# Reading a kinase interface, one substitution at a time

An arginine on one of the target's helices offers a binder two things: a positive charge to pair with and a long stem to lean against. It belongs to a non-specific protein-tyrosine kinase, and it shares the site with an exposed strand edge and several hydrophobic side chains.

Target sequence: MLSAGKSKITILSKPTSIRSESYRTLRINIEFLAVDREMKTIVVTSSMRGEGKTATTLNLAIAYAQAGKKVLLIDADLRKPGVHLMFEGDNSCGLTNFLANQSTVSEAIQNTDIPNLFIITSGPIPPNPSELLNSQRIDTLLDEIKSDYDVVIIDTPPILGFIEAKMLAAKSSGVLLVLEHGMVKRTVAKRVKDELSSVKANLLGIVMNKMNKKGMAIYHR

Starting binder, 65 residues: MTDEEIRREYWSSPAAPEILNIVGPEQMSAEEFERYARAVAAQYPEEDREGILAVMREIYRDFNE

Here is the predicted structure of the unmutated complex.
């Protein structure tokens, strides 16, 4: 059991804020793009560390759960796991354990105190994250859970420098790219596009984090 | 409270100035995206609209060029 407790997650702690409404609007807009196809699995990635990827993943998952969807959130950032840090609970059994054939899918899935939200945490940090995620067991996981959940949201490491994000993006219905405003140069954006295009990933949208008035004021002058 | 003061309070919110969602940059033509970008920017105070448009257009170019 994972408990949000006194959650730092914006959509729980500040449910009427403009930022929380932005996550709800993001969900609605993704569903609008998915009118003629099933958007079962959504991968969330970033260009580099510290751009707000995990926070976006959590807030979006909760936005779906609050809309009545049965949600599975998977922490697939096996190198720097962050999802379990936002909850009070255990990370001794998660995705790593399932991929290493040390647990079942049902043993890796944890309930939360948020209605409709279920989580597979990363588990212990493995020595071979890319090898584990490149195994047939990831396909087994995705097949076992697809009928049990309305949406599966997968937090990955950054797309630049970590093959895991690319491998998961290739298997997904769509990808959300989280970027920090002012930190991503045009050359970095082209590298991210090239990585996603190389596996024909379906880029759904970009979440620009840390937009501040100082940054926008530059365009007014 | 004037409209300007209401808009100033909105932009002082940590959530409002920190996040901008750009959905569908690779699924829209340039004309469709421009209409979408203008609709998004219209939700913000007039003084910030050109800055929001500039960011959205830059992202569209970066992911379509």
């Amino acid at each position: 059991m994972l408990s949000a407790g006194k959650s730092k997650i914006t959509i729980l702690s500040k449910p009427t804020s403009i930022r929380s409404e932005s996550y709800r609007t993001l969900r609605i807009n993704i569903e609008f793009l998915a009118v003629d196809r099933e958007m079962k699995t959504i991968v969330v990635t970033s260009s580099m560390r510290g751009e707000g990827k995990t926070a976006t993943t959590l807030n979006l998952a909760i936005a779906y759960a609050q809309a009545g969807k049965k949600v599975l959130l998977i922490d697939a950032d096996l190198r720097k796991p962050g999802v379990h840090l936002m909850f009070e609970g255990d990370n001794s059994c998660g995705l790593t354990n399932f991929l290493a054939n040390q647990s079942t899918v049902s043993e890796a899935i944890q309930n939360t105190d948020i209605p409709n939200l279920f989580i597979i945490t990363s588990g212990p940090i493995p020595p071979n994250p890319s090898e584990l995620l490149n195994s047939q067991r990831i396909d087994t996981l995705l097949d076992e859970i697809k009928s049990d959940y309305d949406v599966v949201i997968i937090d990955t490491p950054p797309i630049l420098g970590f093959i895991e994000a690319k491998m998961l993006a290739a298997k997904s219905s769509g990808v959300l790219l989280v970027l920090e405003h002012g930190m991503v140069k045009r050359t970095v954006a082209k590298r991210v596009k090239d990585e996603l295009s190389s596996v024909k990933a379906n880029l759904l949208g970009i979440v620009m984090n840390k937009m501040n008035k100082k940054g926008m004021a530059i365009y007014h002058r | 409270m004037t409209d300007e003061e209401i808009r100033r309070e909105y932009w002082s919110s940590p959530a409002a100035p920190e996040i901008l969602n750009i959905v569908g940059p690779e699924q829209m033509s340039a004309e469709e995206f421009e209409r979408y970008a203008r609709a998004v920017a219209a939700q913000y105070p007039e003084e910030d609209r050109e800055g929001i448009l500039a960011v959205m257009r830059e992202i569209y170019r970066d992911f379509n060029e």

The binder lays its strand along target I206 and M208, while its third helix reaches that arginine, R186. Every structure and outcome here comes from computation, and none is measured. Each mutant is compared with the parent, the best design so far, and only predicted improvements are carried forward.

## The strand and the end of the third helix

Binder V23 sits on the strand, against target N29 and L33. Is V23M beneficial, detrimental or neutral?

Prediction: Beneficial, and this mutant becomes the parent. Methionine keeps both contacts and adds target L26, I30 and G205. Its longer, flexible chain probably fills the space between the target's helix and strand more fully.

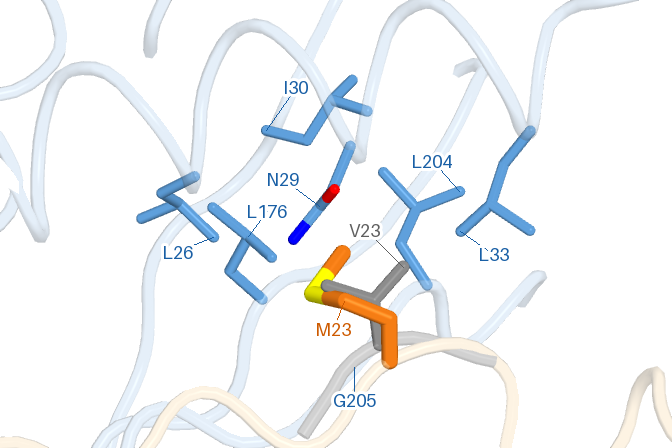
V23M near target L26, I30 and L33, with the old side chain gray, the new one orange and target residues blue. In every panel, a dashed line is a polar contact in that particular model; only those that persist from model to model count as bonds in the text.

Binder D62, on the third helix, touches target A189 and forms a salt bridge with R186. True or false: D62Q costs some binding.

Prediction: False; binding is retained. The pose shifts, and glutamine trades the salt bridge for a hydrogen bond to the backbone of target V184, which may compensate.

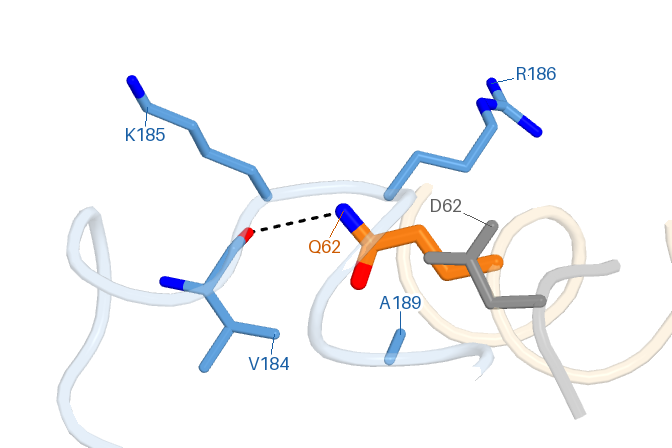
D62Q beside target V184, R186 and A189.

Next door, binder F63 nestles among target L177, A189, K193, L203 and I206. We need a binder at least as good as the parent. Does F63Y clear that bar?

Prediction: No, it falls short. Tyrosine loses the L177 contact, and its hydroxyl likely sits poorly in this largely nonpolar pocket.

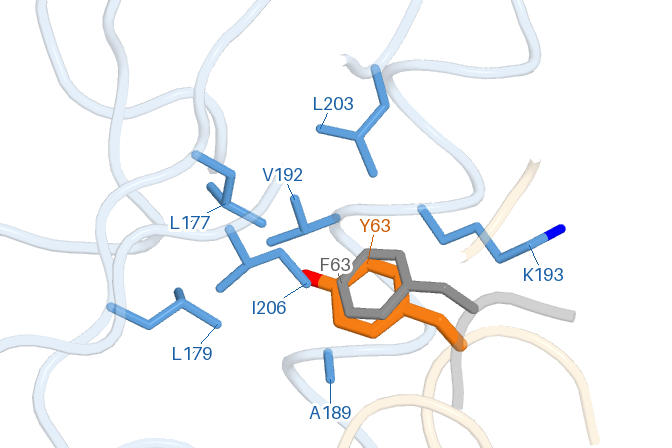
F63Y among target L177, A189, L203 and I206.

The binder's last residue, E65, forms a salt bridge with target R186. Does E65D make a worse binder?

Prediction: No, it binds about the same. The shorter aspartate gives up the bridge and only grazes target K193, suggesting that this terminal pairing contributes little.

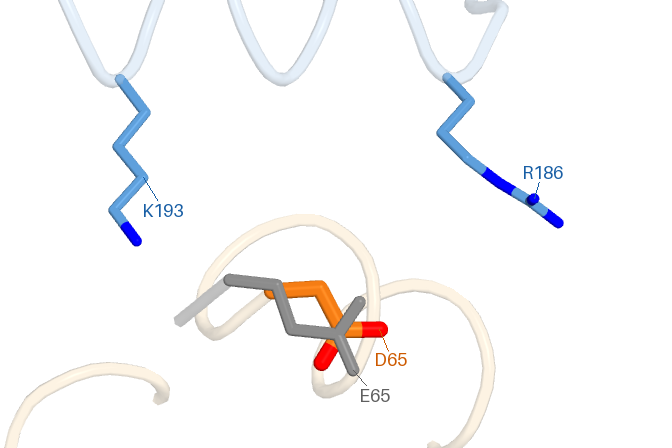
E65D with target R186 and K193.

## The first helix and the strand's surroundings

Binder Y10, in the first helix, has no lasting contact with the target. Which label fits Y10I: beneficial, detrimental or neutral?

Prediction: Neutral. Isoleucine meets target T54, G82 and M86, but binder E18 loses its salt bridge to target R19. Gains and losses may cancel.

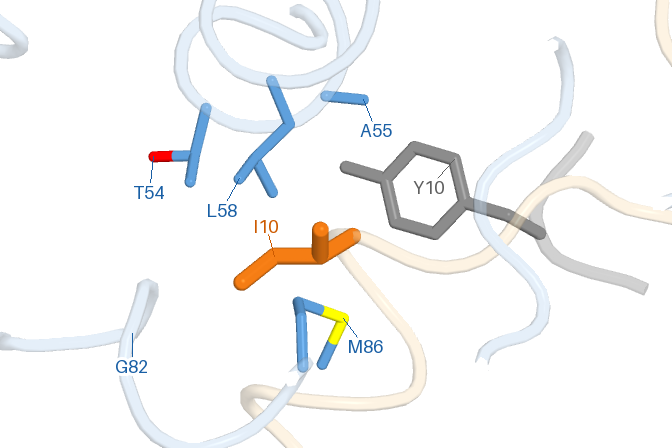
Y10I near target T54, G82 and M86, with the old binder laid onto the new pose.

On the strand, binder L20 pairs its backbone with target M208 and touches M211. True or false: L20V gives up some binding.

Prediction: True, binding weakens. Valine keeps both interactions, so the contacts do not explain the loss.

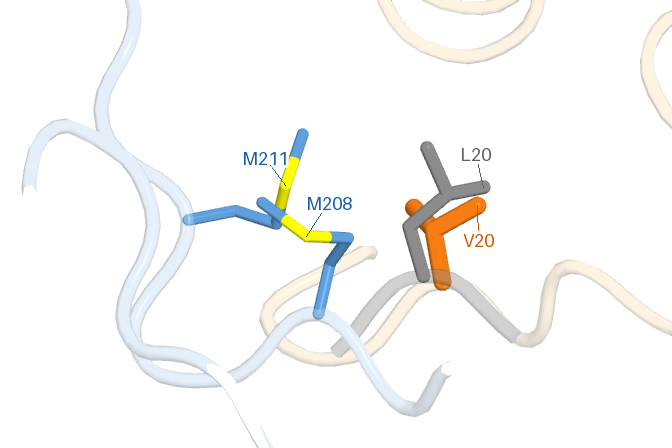
L20V beside target M208 and M211.

Binder N21, also on the strand, hydrogen-bonds to the backbone of target S22 and rests against L26. Is N21K at least as good as the parent?

Prediction: No, it falls far short. The mutant cannot be placed reliably on the target. A long, charged lysine probably cannot reproduce asparagine's compact polar fit.

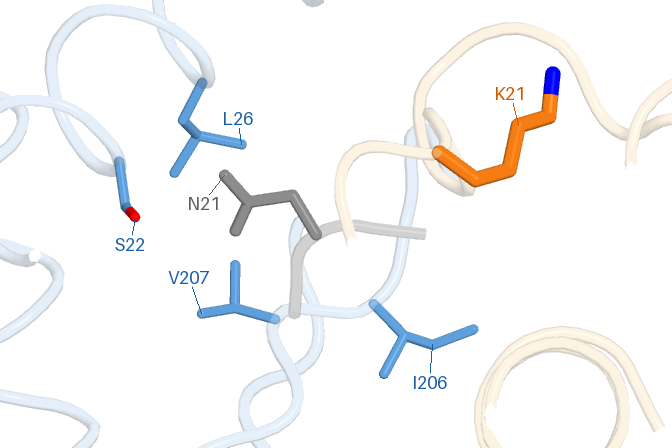
N21K laid onto the earlier pose, near target S22 and L26.

Binder A54, in the third helix, just brushes target H220. Is the binder worse after A54S?

Prediction: No, it binds about the same. Serine finds no consistent partner, so this position seems peripheral.

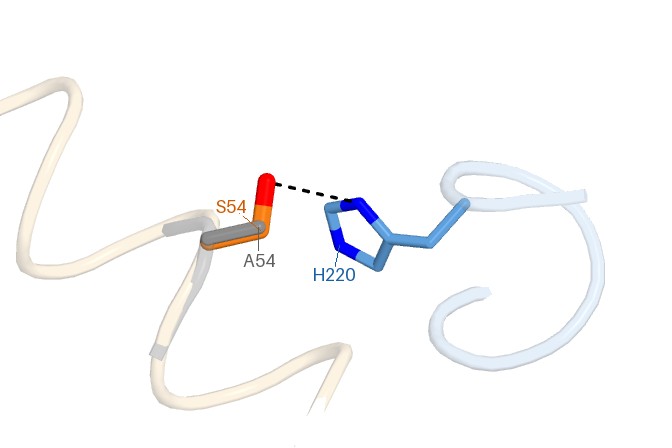
A54S with target H220.

Back on the strand, binder M23 contacts target L26, N29, I30, L33 and G205. Is M23E beneficial, detrimental or neutral?

Prediction: Strongly detrimental, with no dependable binding arrangement. Glutamate has similar reach, but burying its charge in this mostly greasy patch is probably costly.

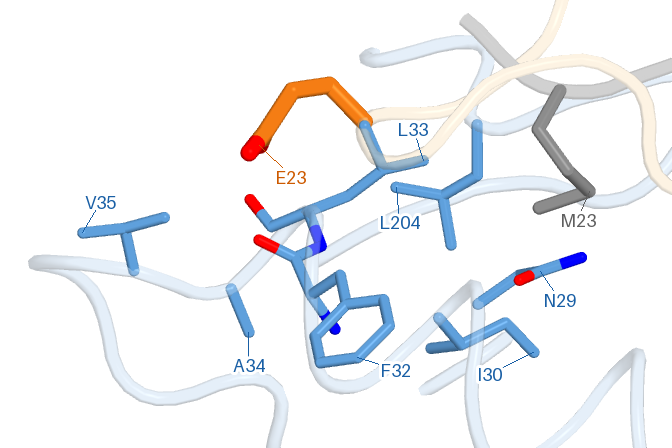
M23E laid onto the earlier pose, near target N29, I30 and L33.

## Along the third helix

Binder F63 occupies the pocket lined by target L177, L203 and I206. True or false: F63R sacrifices binding.

Prediction: True, and the loss is large. No convincing pose emerges. Together with the tyrosine mutant, this suggests a pocket that dislikes polarity and tolerates charge even less.

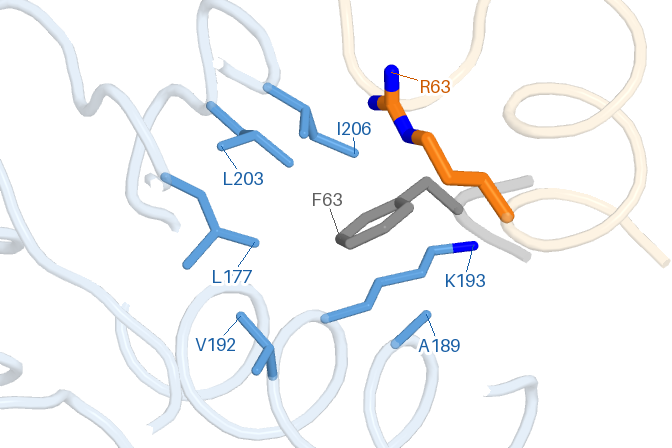
F63R among target L177, K193, L203 and I206.

Binder D48 forms a salt bridge with target K213. Does D48E meet the parent's standard?

Prediction: Yes, it matches it. The pose shifts and contacts change elsewhere, but glutamate preserves the bridge. Either acid appears to serve.

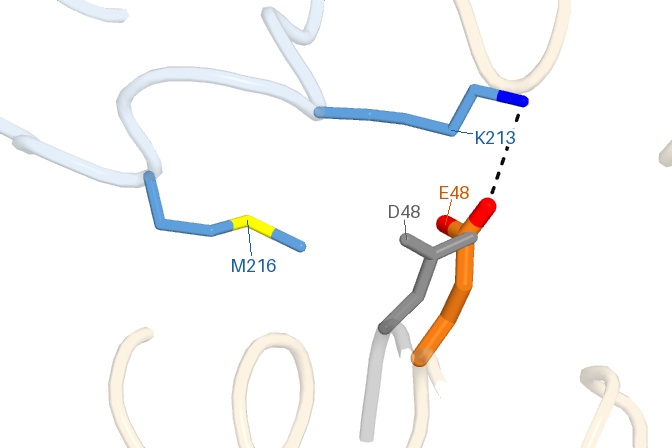
D48E beside target K213 and M216.

Binder D62 still pairs its charge with target R186 and touches A189. Does D62V leave the binder worse off?

Prediction: No, it binds better, and V62 joins M23 in the parent. Valine touches both residues without a salt bridge, while binder V55 gains contact with target M208. A compact nonpolar group may suit the alanine and the arginine's stem better than aspartate or glutamine does.

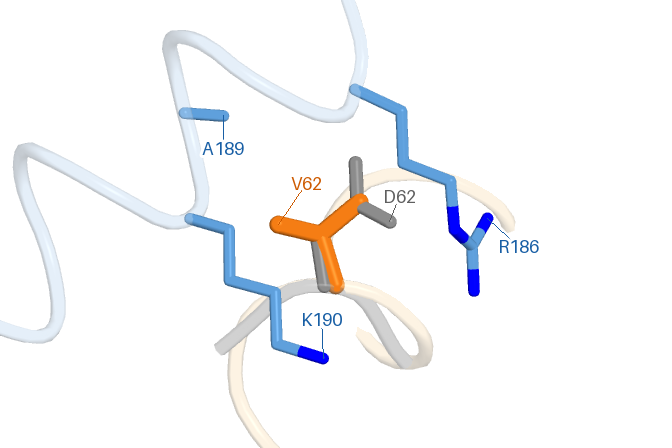
D62V against target R186 and A189.

## The target's loops and strand edge

Binder R7, in the first helix, has no regular partner on the target. Choose a label for R7A: beneficial, detrimental or neutral.

Prediction: Beneficial, so A7 is carried forward. In a shifted pose, binder A7 and R8 meet target M183, and binder W11 gains target G182 and M208, though some contacts elsewhere disappear. Removing a bulky, charged side chain may let the helix settle against the target's loop.

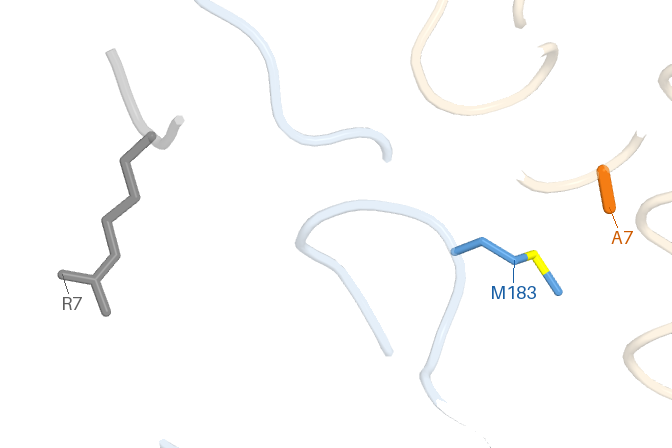
R7A near target M183, with the old binder laid onto the new pose.

Binder I59, on the third helix, lies against target M183 and M208. True or false: I59F costs binding.

Prediction: True, by a wide margin. Phenylalanine exchanges both contacts for target I206, and binder F63 loses touch with target L177. The rigid ring may disturb the neighboring pocket's fit.

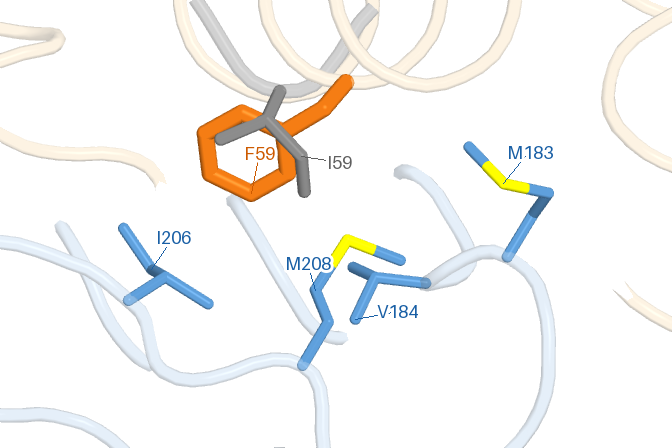
I59F among target M183, I206 and M208.

Binder E18, in the loop before the strand, hydrogen-bonds through its backbone to target R19 and K210. Does E18P at least equal the parent?

Prediction: Yes, it draws level. Proline preserves both bonds and rests against target I18 and R19, suggesting that the backbone matters more here than the charge.

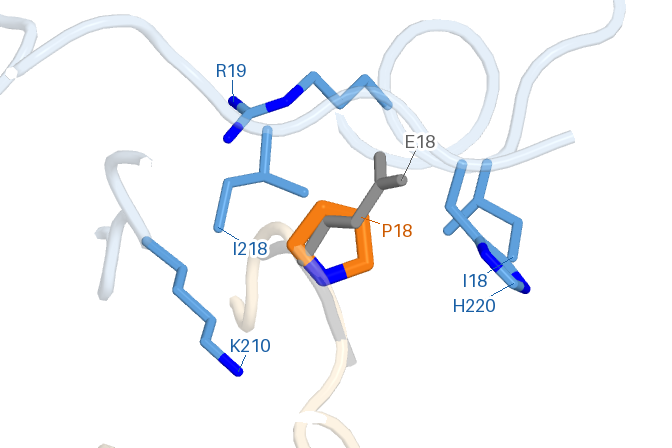
E18P with target I18, R19 and K210.

Binder I59 continues to span target M183 and M208. Is I59W a worse binder than the parent?

Prediction: Yes, it binds worse. Tryptophan reaches target L179, A189, I206 and M208 but leaves M183. Both aromatics trail isoleucine, the larger one by less, so shape probably matters more than size alone.

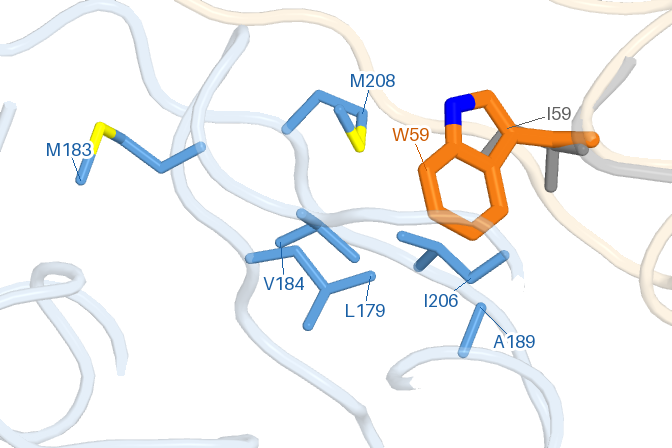
I59W among target L179, M183, I206 and M208.

Its neighbor, binder E58, touches target M183 and forms a salt bridge with R186. Is E58F beneficial, detrimental or neutral?

Prediction: Beneficial, and F58 enters the parent. The ring lies against both target residues. Aromatic faces pair well with methionine and arginine, which plausibly outweighs the lost bridge.

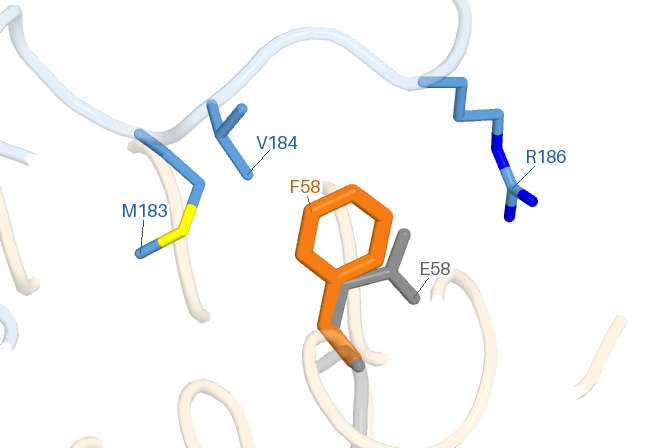
E58F beside target M183 and R186.

On the strand, binder I22 pairs its backbone with target I206 and leans on M208. True or false: I22F weakens binding.

Prediction: True, some binding is lost. The backbone bond survives, but the side chain moves from M208 to I206, and binder R8 loses its hold on target M183. Branched isoleucine likely fits this strand position better.

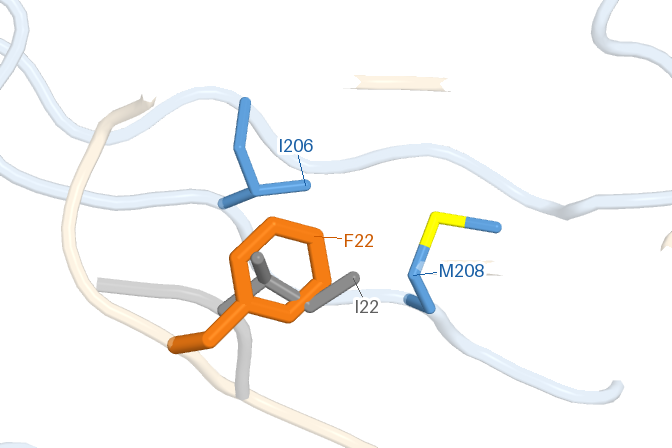
I22F with target I206 and M208.

## What this target wants

The best design of the series carries R7A+V23M+E58F+D62V. It is predicted to bind far better than the start, with a confidently modelled interface.

Final sequence: MTDEEIAREYWSSPAAPEILNIMGPEQMSAEEFERYARAVAAQYPEEDREGILAVMRFIYRVFNE

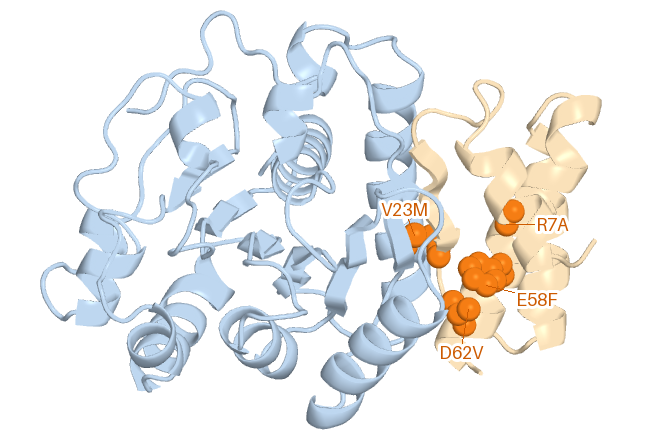
The final complex, with the target pale blue, the binder pale orange and side chains that differ from the start as orange spheres.

The predictions favor a binder whose backbone, at positions 18, 20, 22 and 24, pairs with target K210, M208, I206 and L204. Along that stretch they prefer leucine at 20, a compact hydrogen-bonding asparagine at 21, isoleucine at 22 and a long, nonpolar methionine at 23.

On the binder's helices, they favor a small residue at 7, an aromatic ring at 58 against target M183 and R186, isoleucine at 59, valine at 62 and phenylalanine in the pocket at 63. Around target R186, nonpolar packing fares better than the salt bridges it replaces.

The predictions argue against charge at binder positions 21, 23 and 63, a hydroxyl on the ring at 63, a shorter valine at 20, and aromatic bulk at 22 or 59.